The binder covers a surface formed by strands, an adjacent helix and the surrounding loops of a PDZ domain-containing protein from hard ticks (Ixodidae).

Target sequence: MDGRMRVTVRRTKPVLGIAIEGGNNTSQQLPRIISIHDSGAASEAGGLQTGHVILEVQGVSTRRMSHGHVAKMIADAYYGSPGGVSLLVGQGPARPRRQSVMIVDD

Starting minibinder, 71 residues: GPPEFVQVSLPANADRALVLRLADLVFRLFEIPDRRSPEYRRIRREARRVLARAEAAGGPEEEVDPFIASQ

Modelled complex:
């Protein structure tokens, strides 16, 4: 399983700081990190990169998760406990040049 | 309760620069605790403009509503 790694982002900051695209209800079926906020916990923890595909959240495969389901599961894990969120990430196929992203905002 | 994220739907061909700009604006919104502050409201208005541009540049690729906010 080359290129896969498990990253835990503890709740050290008020903002996790990742933006993701994709989910099984989109053309990007596995969720992919498109942006990492310089001041967020994800950047501080290290290991995550834009372009990484998220294979598991909290040990649960993302293969059958919609975008909203993935986003909610990540947010619930990160904001719900000081232990934060555990992500299994890997290198995905080359990014489609024009894939869009569902981004969450209040 | 207040969500730690908001889900929006964008066309598959939305301009990537606009999508990344939107993500940055959302990150900044999450860092502002007072959602009634002029700074928060200004950034939220900018985010809505960027979202509208991203939707328009992509055009209708899917017939479902492109605005689905997760609340």
């Amino acid at each position: 399983m080359d290129g896969r790694m498990r990253v835990t982002v503890r709740r050290t900051k008020p903002v996790l700081g990742i933006a993701i695209e994709g989910g099984n209800n989109t053309s990007q079926q596995l969720p992919r990190i498109i942006s990492i906020h310089d001041s967020g916990a994800a950047s501080e923890a290290g290991g995550l990169q834009t372009g990484h595909v998220i294979l598991e959240v909290q040990g649960v495969s993302t293969r059958r998760m919609s975008h909203g389901h993935v986003a909610k599961m990540i947010a619930d894990a990160y904001y719900g406990s000081p232990g934060g969120v555990s992500l299994l990430v890997g290198q995905g196929p080359a990014r489609p040049r024009r894939q869009s992203v569902m981004i969450v905002d209040d | 309760g207040p969500p730690e994220f908001v889900q929006v739907s964008l066309p598959a061909n939305a301009d990537r620069a606009l999508v990344l700009r939107l993500a940055d604006l959302v990150f900044r919104l999450f860092e502002i605790p007072d959602r009634r502050s002029p700074e928060y409201r200004r950034i939220r208005r900018e985010a809505r403009r960027v979202l509208a541009r991203a939707e328009a540049a992509g055009g209708p690729e899917e017939e479902v509503d492109p605005f689905i906010a997760s609340q």

At the start, binder Phe5 rests on Ala71 and Lys72 of the target helix, binder Phe27 lies across the target strand from Gly17 to Ala19, and binder Arg16 forms a salt bridge with target Glu21. All structures and effects of replacements here are computed, not measured. Each round alters the parent, meaning the best design so far, and residues belong to the binder unless marked as the target's.

## Round 1

Problem: What does V6F/A12Y do, in the first strand and a loop?

Solution: Predicted binding is weaker. Val6 has no steady target contact and Ala12 only grazes target Ser27. The variant cannot be placed reliably, so contacts cannot show which larger side chain is responsible.

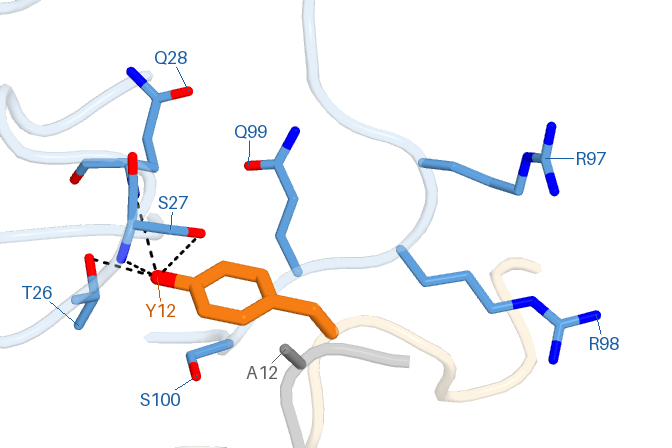
A12Y near target Thr26, Ser27 and Gln28, with the old side chain gray, the new one orange and target residues blue. The close-ups each come from a single predicted structure, whose polar contacts are dashed; the discussion ignores those that don't recur across predictions.

## Round 2

Problem: How does V6I/V26I fare, in the first strand and first helix?

Solution: It is predicted to be neutral, and the parent stays. Neither valine steadily engages the target. The longer Ile26 meets target Ile103, which Ile6 also brushes, but Phe27 leaves target Ala19, perhaps cancelling any gain.

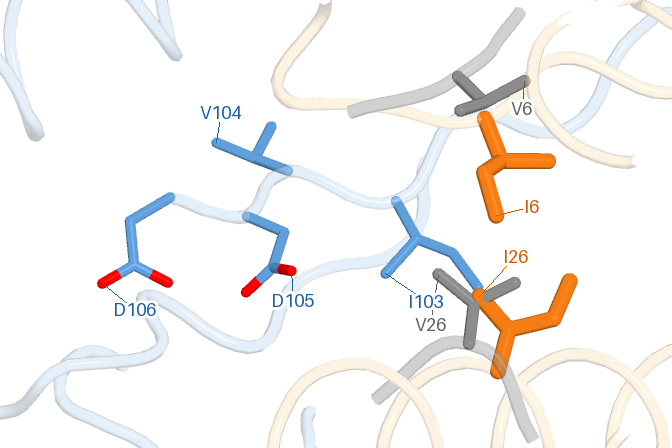
V6I/V26I beside target Ile103 and Val104.

## Round 3

Problem: What follows from R16K/L22P in the first helix?

Solution: Computed binding goes down. Arg16 pairs with target Glu21, while Leu22 has no lasting partner. No dependable arrangement emerges for the variant. Proline may disrupt the helix, but its effect is not separated from the lysine's.

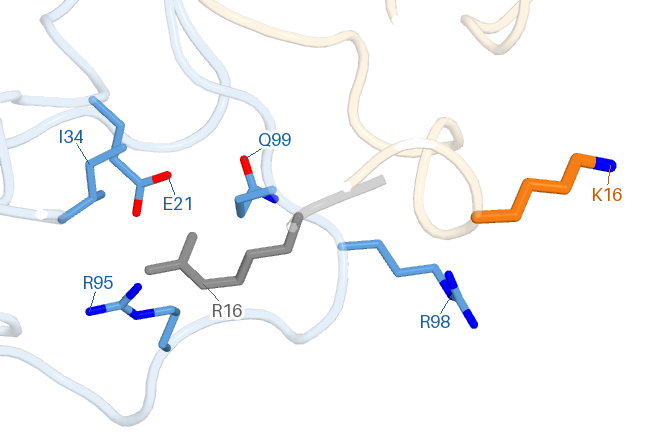
R16K, overlaid on the parent's pose, near target Glu21, Ile34 and Arg95.

## Round 4

Problem: Does E4R/P66N, in a loop and the second strand, help or hurt?

Solution: It comes out ahead in the prediction and becomes the parent. Asn66 lies against target His67, where Pro66 had no steady contact. Arg4 only skims target Ala75 and Tyr79, whereas Glu4 leaned on that tyrosine. The binder shifts, and Phe27 loses target Ala19 and Ser35. Removing proline frees a backbone NH, which may favor strand pairing.

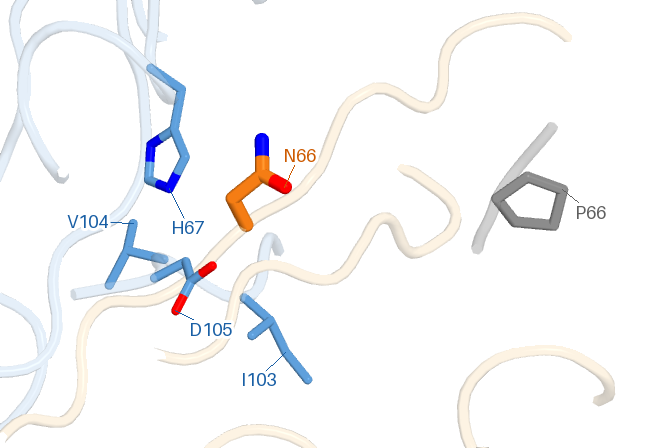
P66N near target His67, with the old binder overlaid on the new pose.

## Round 5

Problem: What happens with V64P/D65Y in the second strand?

Solution: The modelled interaction gets stronger, and both replacements are kept. Pro64 retains valine's contact with target Thr26 and adds target His67. Unlike the unengaged Asp65, Tyr65 covers target Glu21 and Ile34 and hydrogen-bonds to target Arg95. Trading an acid for a ring near a glutamate plausibly helps.

The binder moves again: Arg4 gains a salt bridge to target Asp76, Glu31 bonds to target Ser39, and Phe27 recovers target Ala19, although Phe5 leaves target Ala71.

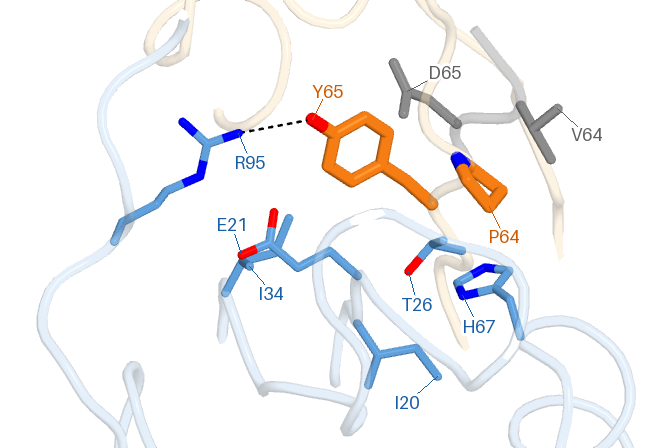
V64P/D65Y among target Glu21, Thr26, Ile34, His67 and Arg95, with the old binder overlaid on the new pose.

## Round 6

Problem: How does S70P, in the C-terminal loop, compare with the parent?

Solution: It is predicted to be deleterious. Ser70 hydrogen-bonds to the backbone of target Pro14 and touches target Tyr78. Pro70 sits against target Pro14, Val15 and Tyr79 in a shifted pose, but lacks both NH and hydroxyl. The new packing apparently cannot repay the lost bonds.

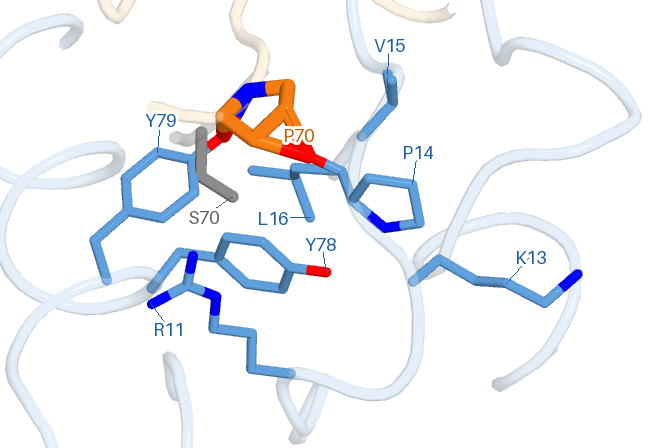
S70P near target Pro14, Val15, Tyr78 and Tyr79.

## Round 7

Problem: What is the effect of Q7N/F27M, in the first strand and first helix?

Solution: Predicted binding is weaker. Asn7 hydrogen-bonds to target His67, which Gln7 only brushed, and Met27 keeps phenylalanine's partners, target Gly17, Ile18, Ala19 and His37. These contacts do not explain the decline, though a rigid ring may fill that patch better than a flexible chain.

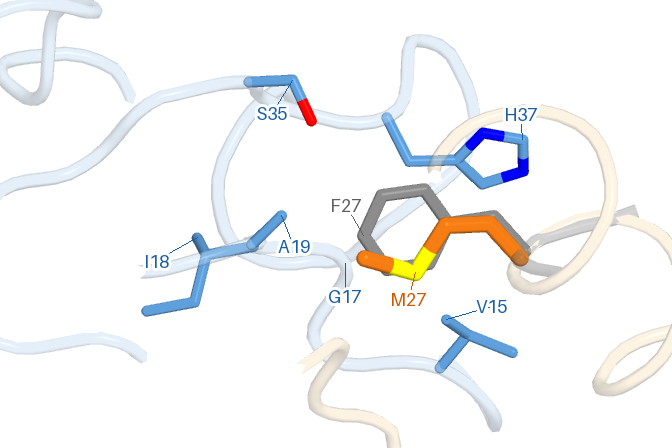
F27M against target Gly17, Ile18, Ala19 and His37.

## Round 8

Problem: Where does R4F/Y65K, in a loop and the second strand, lead?

Solution: It comes out behind in the prediction. Phe4 still meets target Tyr79 but forfeits the salt bridge to target Asp76. Lys65 pairs with target Glu21, giving up tyrosine's contacts with target Ile34 and Arg95. Leu20, Glu31 and Asn66 also lose contacts, so the new charge pair seems insufficient compensation.

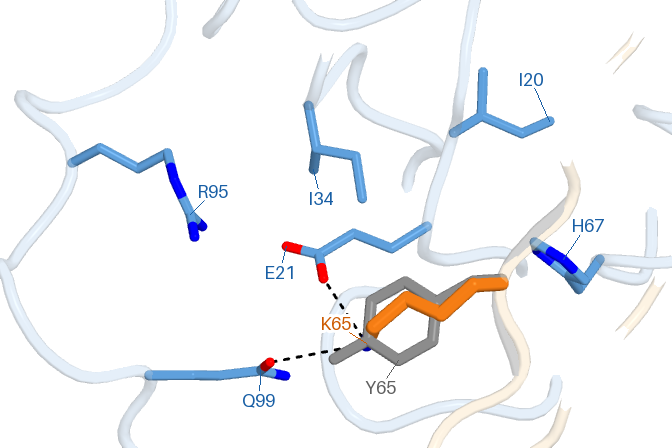
Y65K near target Glu21, Ile34 and Arg95.

## Round 9

Problem: What does A69G do in the C-terminal loop?

Solution: Computed binding goes up, and Gly69 is carried forward. Ala69 only grazes the target around Pro14 to Leu16 and Tyr78. The backbone of Gly69 hydrogen-bonds to that of target Leu16 and to target Tyr79. Ser70 also bonds to that tyrosine, and Phe30 settles on target Val15. Glycine's flexibility probably lets the chain fit more closely.

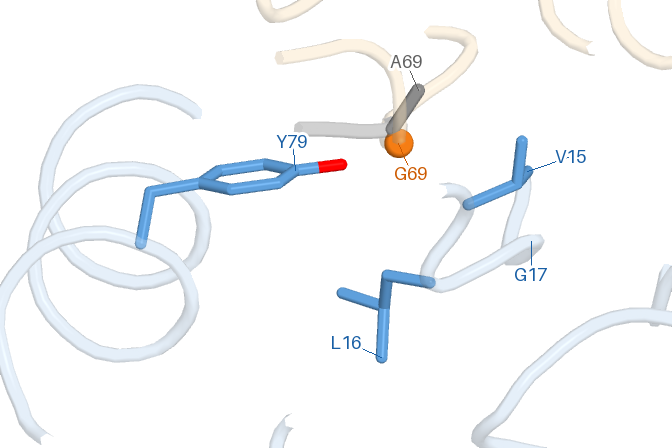
A69G beside target Val15, Leu16, Gly17 and Tyr79.

## Round 10

Problem: How does R28M/E31R in the first helix fare?

Solution: The modelled interaction gets weaker. Position 28 has no steady target contact either way. Glu31 hydrogen-bonds to target His37 and Ser39, which Arg31 merely skims, suggesting that this polar patch prefers a hydrogen-bond acceptor.

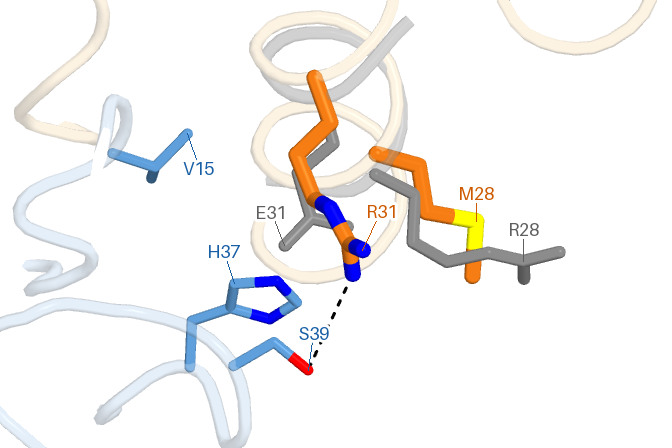
R28M/E31R with target Val15, His37 and Ser39.

## Round 11

Problem: What comes of R4Q/S70W, near the two ends of the chain?

Solution: The pair is predicted to be deleterious. Gln4 stays against target Tyr79 but cannot form a salt bridge with target Asp76. Trp70 preserves the backbone bond to target Tyr79, and Gln71 gains one to target Pro14. The lost charge is a likely cause, though tryptophan's bulk may contribute.

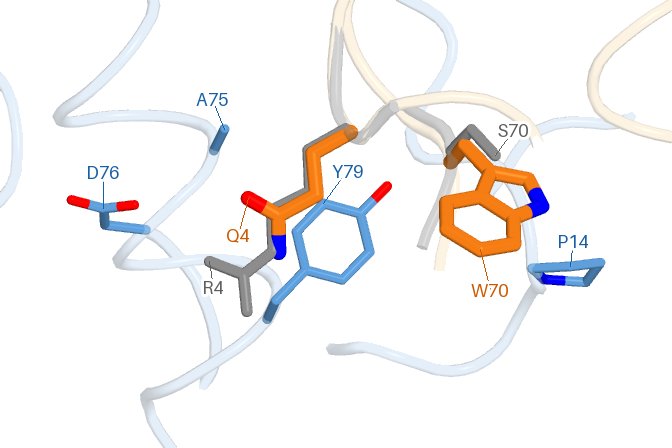
R4Q/S70W near target Pro14, Asp76 and Tyr79.

## Round 12

Problem: Does F27Y in the first helix help or hurt?

Solution: Computed binding goes down. Tyr27 keeps most of phenylalanine's packing and adds hydrogen bonds to target Ala19 and Ser35, while Glu31 loses its bond to target Ser39. Taking the hydroxyl out of water may cost more than its new bonds return.

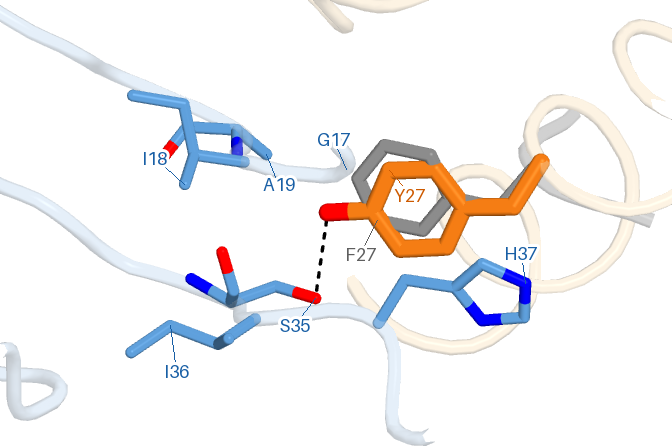
F27Y among target Ala19, Ser35 and His37.

## Round 13

Problem: What happens with N66S/S70G, in the second strand and the following loop?

Solution: Predicted binding is stronger, giving a new parent. Ser66 keeps asparagine's backbone pairing with target Ile20 and hydrogen bonds to target His67, but sheds its packing against target Ile20 and Ala71. Gly70 just brushes target Pro14, and both it and Gln71 let go of target Tyr79. The contacts leave this gain unexplained; smaller residues might relieve strain.

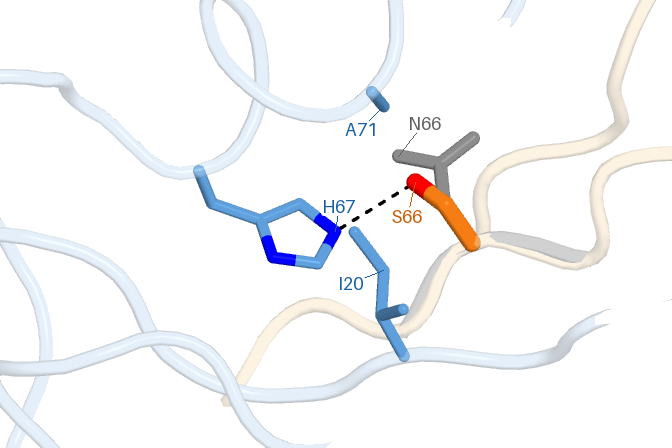
N66S beside target Ile20, His67 and Ala71.

## Round 14

Problem: What is the effect of E63Q in the second strand?

Solution: Computed binding is about unchanged, so Glu63 stays. Both residues hydrogen-bond to target Ser27, suggesting that the charge is dispensable. Phe5 loses contact with target Ala75.

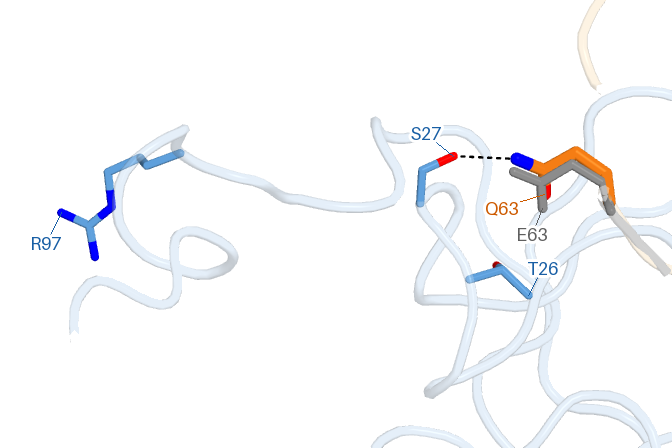
E63Q near target Thr26, Ser27 and Arg97.

## Round 15

Problem: How does E63F/P64K, in the same strand, compare?

Solution: It comes out behind in the prediction. Phe63 exchanges the hydrogen bond to target Ser27 for packing against target Glu21 and Gln28. Lys64 keeps target His67 and gains a backbone bond with target Gly22, but leaves target Thr26. Losing the polar contact or proline's rigidity could be responsible.

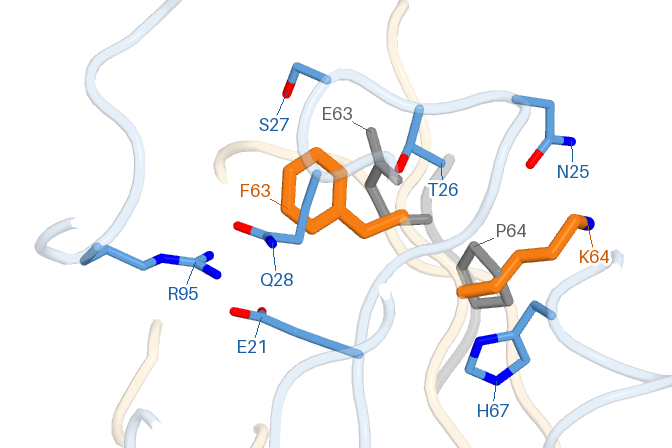
E63F/P64K among target Glu21, Thr26, Ser27, Gln28 and His67.

## Round 16

Problem: What does Y65S do in the second strand?

Solution: The modelled interaction gets weaker. Ser65 hydrogen-bonds to target Glu21, whereas Tyr65 spreads over both that residue and target Ile34. Phe5 also slips off target Ala75. As with lysine here, a polar contact seems a poor substitute for the ring's packing.

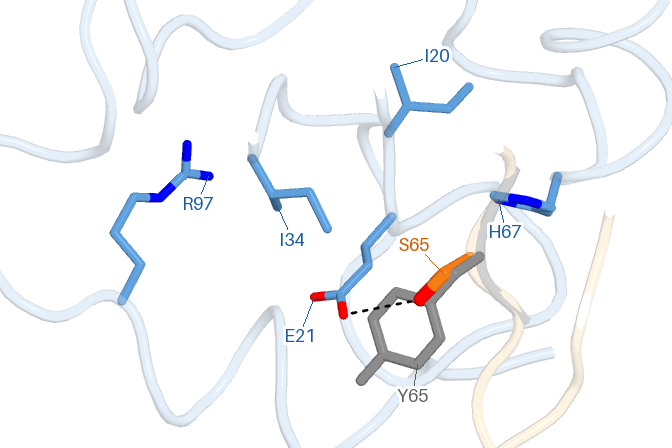
Y65S near target Glu21 and Ile34.

## What this target wants

The best design carries E4R/V64P/D65Y/P66S/A69G/S70G, and its predicted binding is far stronger than that of the starting design.

Final sequence: GPPRFVQVSLPANADRALVLRLADLVFRLFEIPDRRSPEYRRIRREARRVLARAEAAGGPEEEPYSFIGGQ

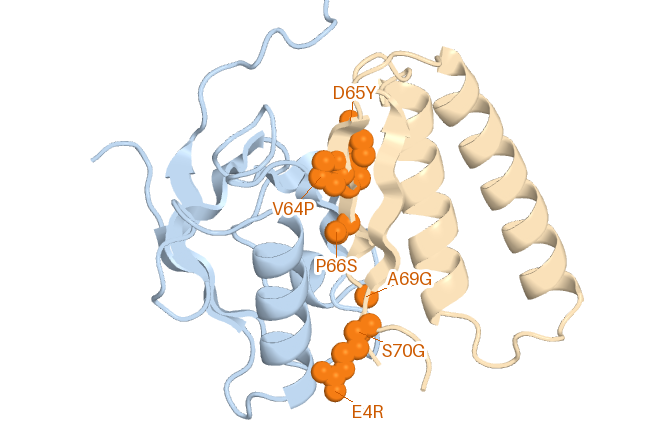
The final complex, with the target pale blue, the binder pale orange and side chains that differ from the start as orange spheres.

The predictions favor a binder strand that pairs backbone to backbone with the target: Ser66 with target Ile20, Ile68 with target Gly17 and Ile18, and then the flexible Gly69 with target Leu16. The hydrophobic side chain of Ile68 sits between the target's strand and helix, while Phe67 covers target Ala19. Nearby, they favor a polar residue at 63, Pro64 alongside an aromatic ring at 65, and small residues at 66 and 70 in combination.

Around this strand, the favored design has a positive Arg4 for target Asp76, a nonpolar ring at 27, and an acceptor such as Glu31 for target His37 and Ser39. It retains the Arg16 salt bridge and the packing of Phe5, Leu20 and Phe30.

The predictions disfavor tyrosine at 27, serine at 65 and proline at 70. Less certainly, since they come from paired replacements, they also disfavor proline in the first helix, large rings at 6 and 12, and loss of the charge at 4. An added hydrogen bond or salt bridge does not by itself ensure stronger predicted binding.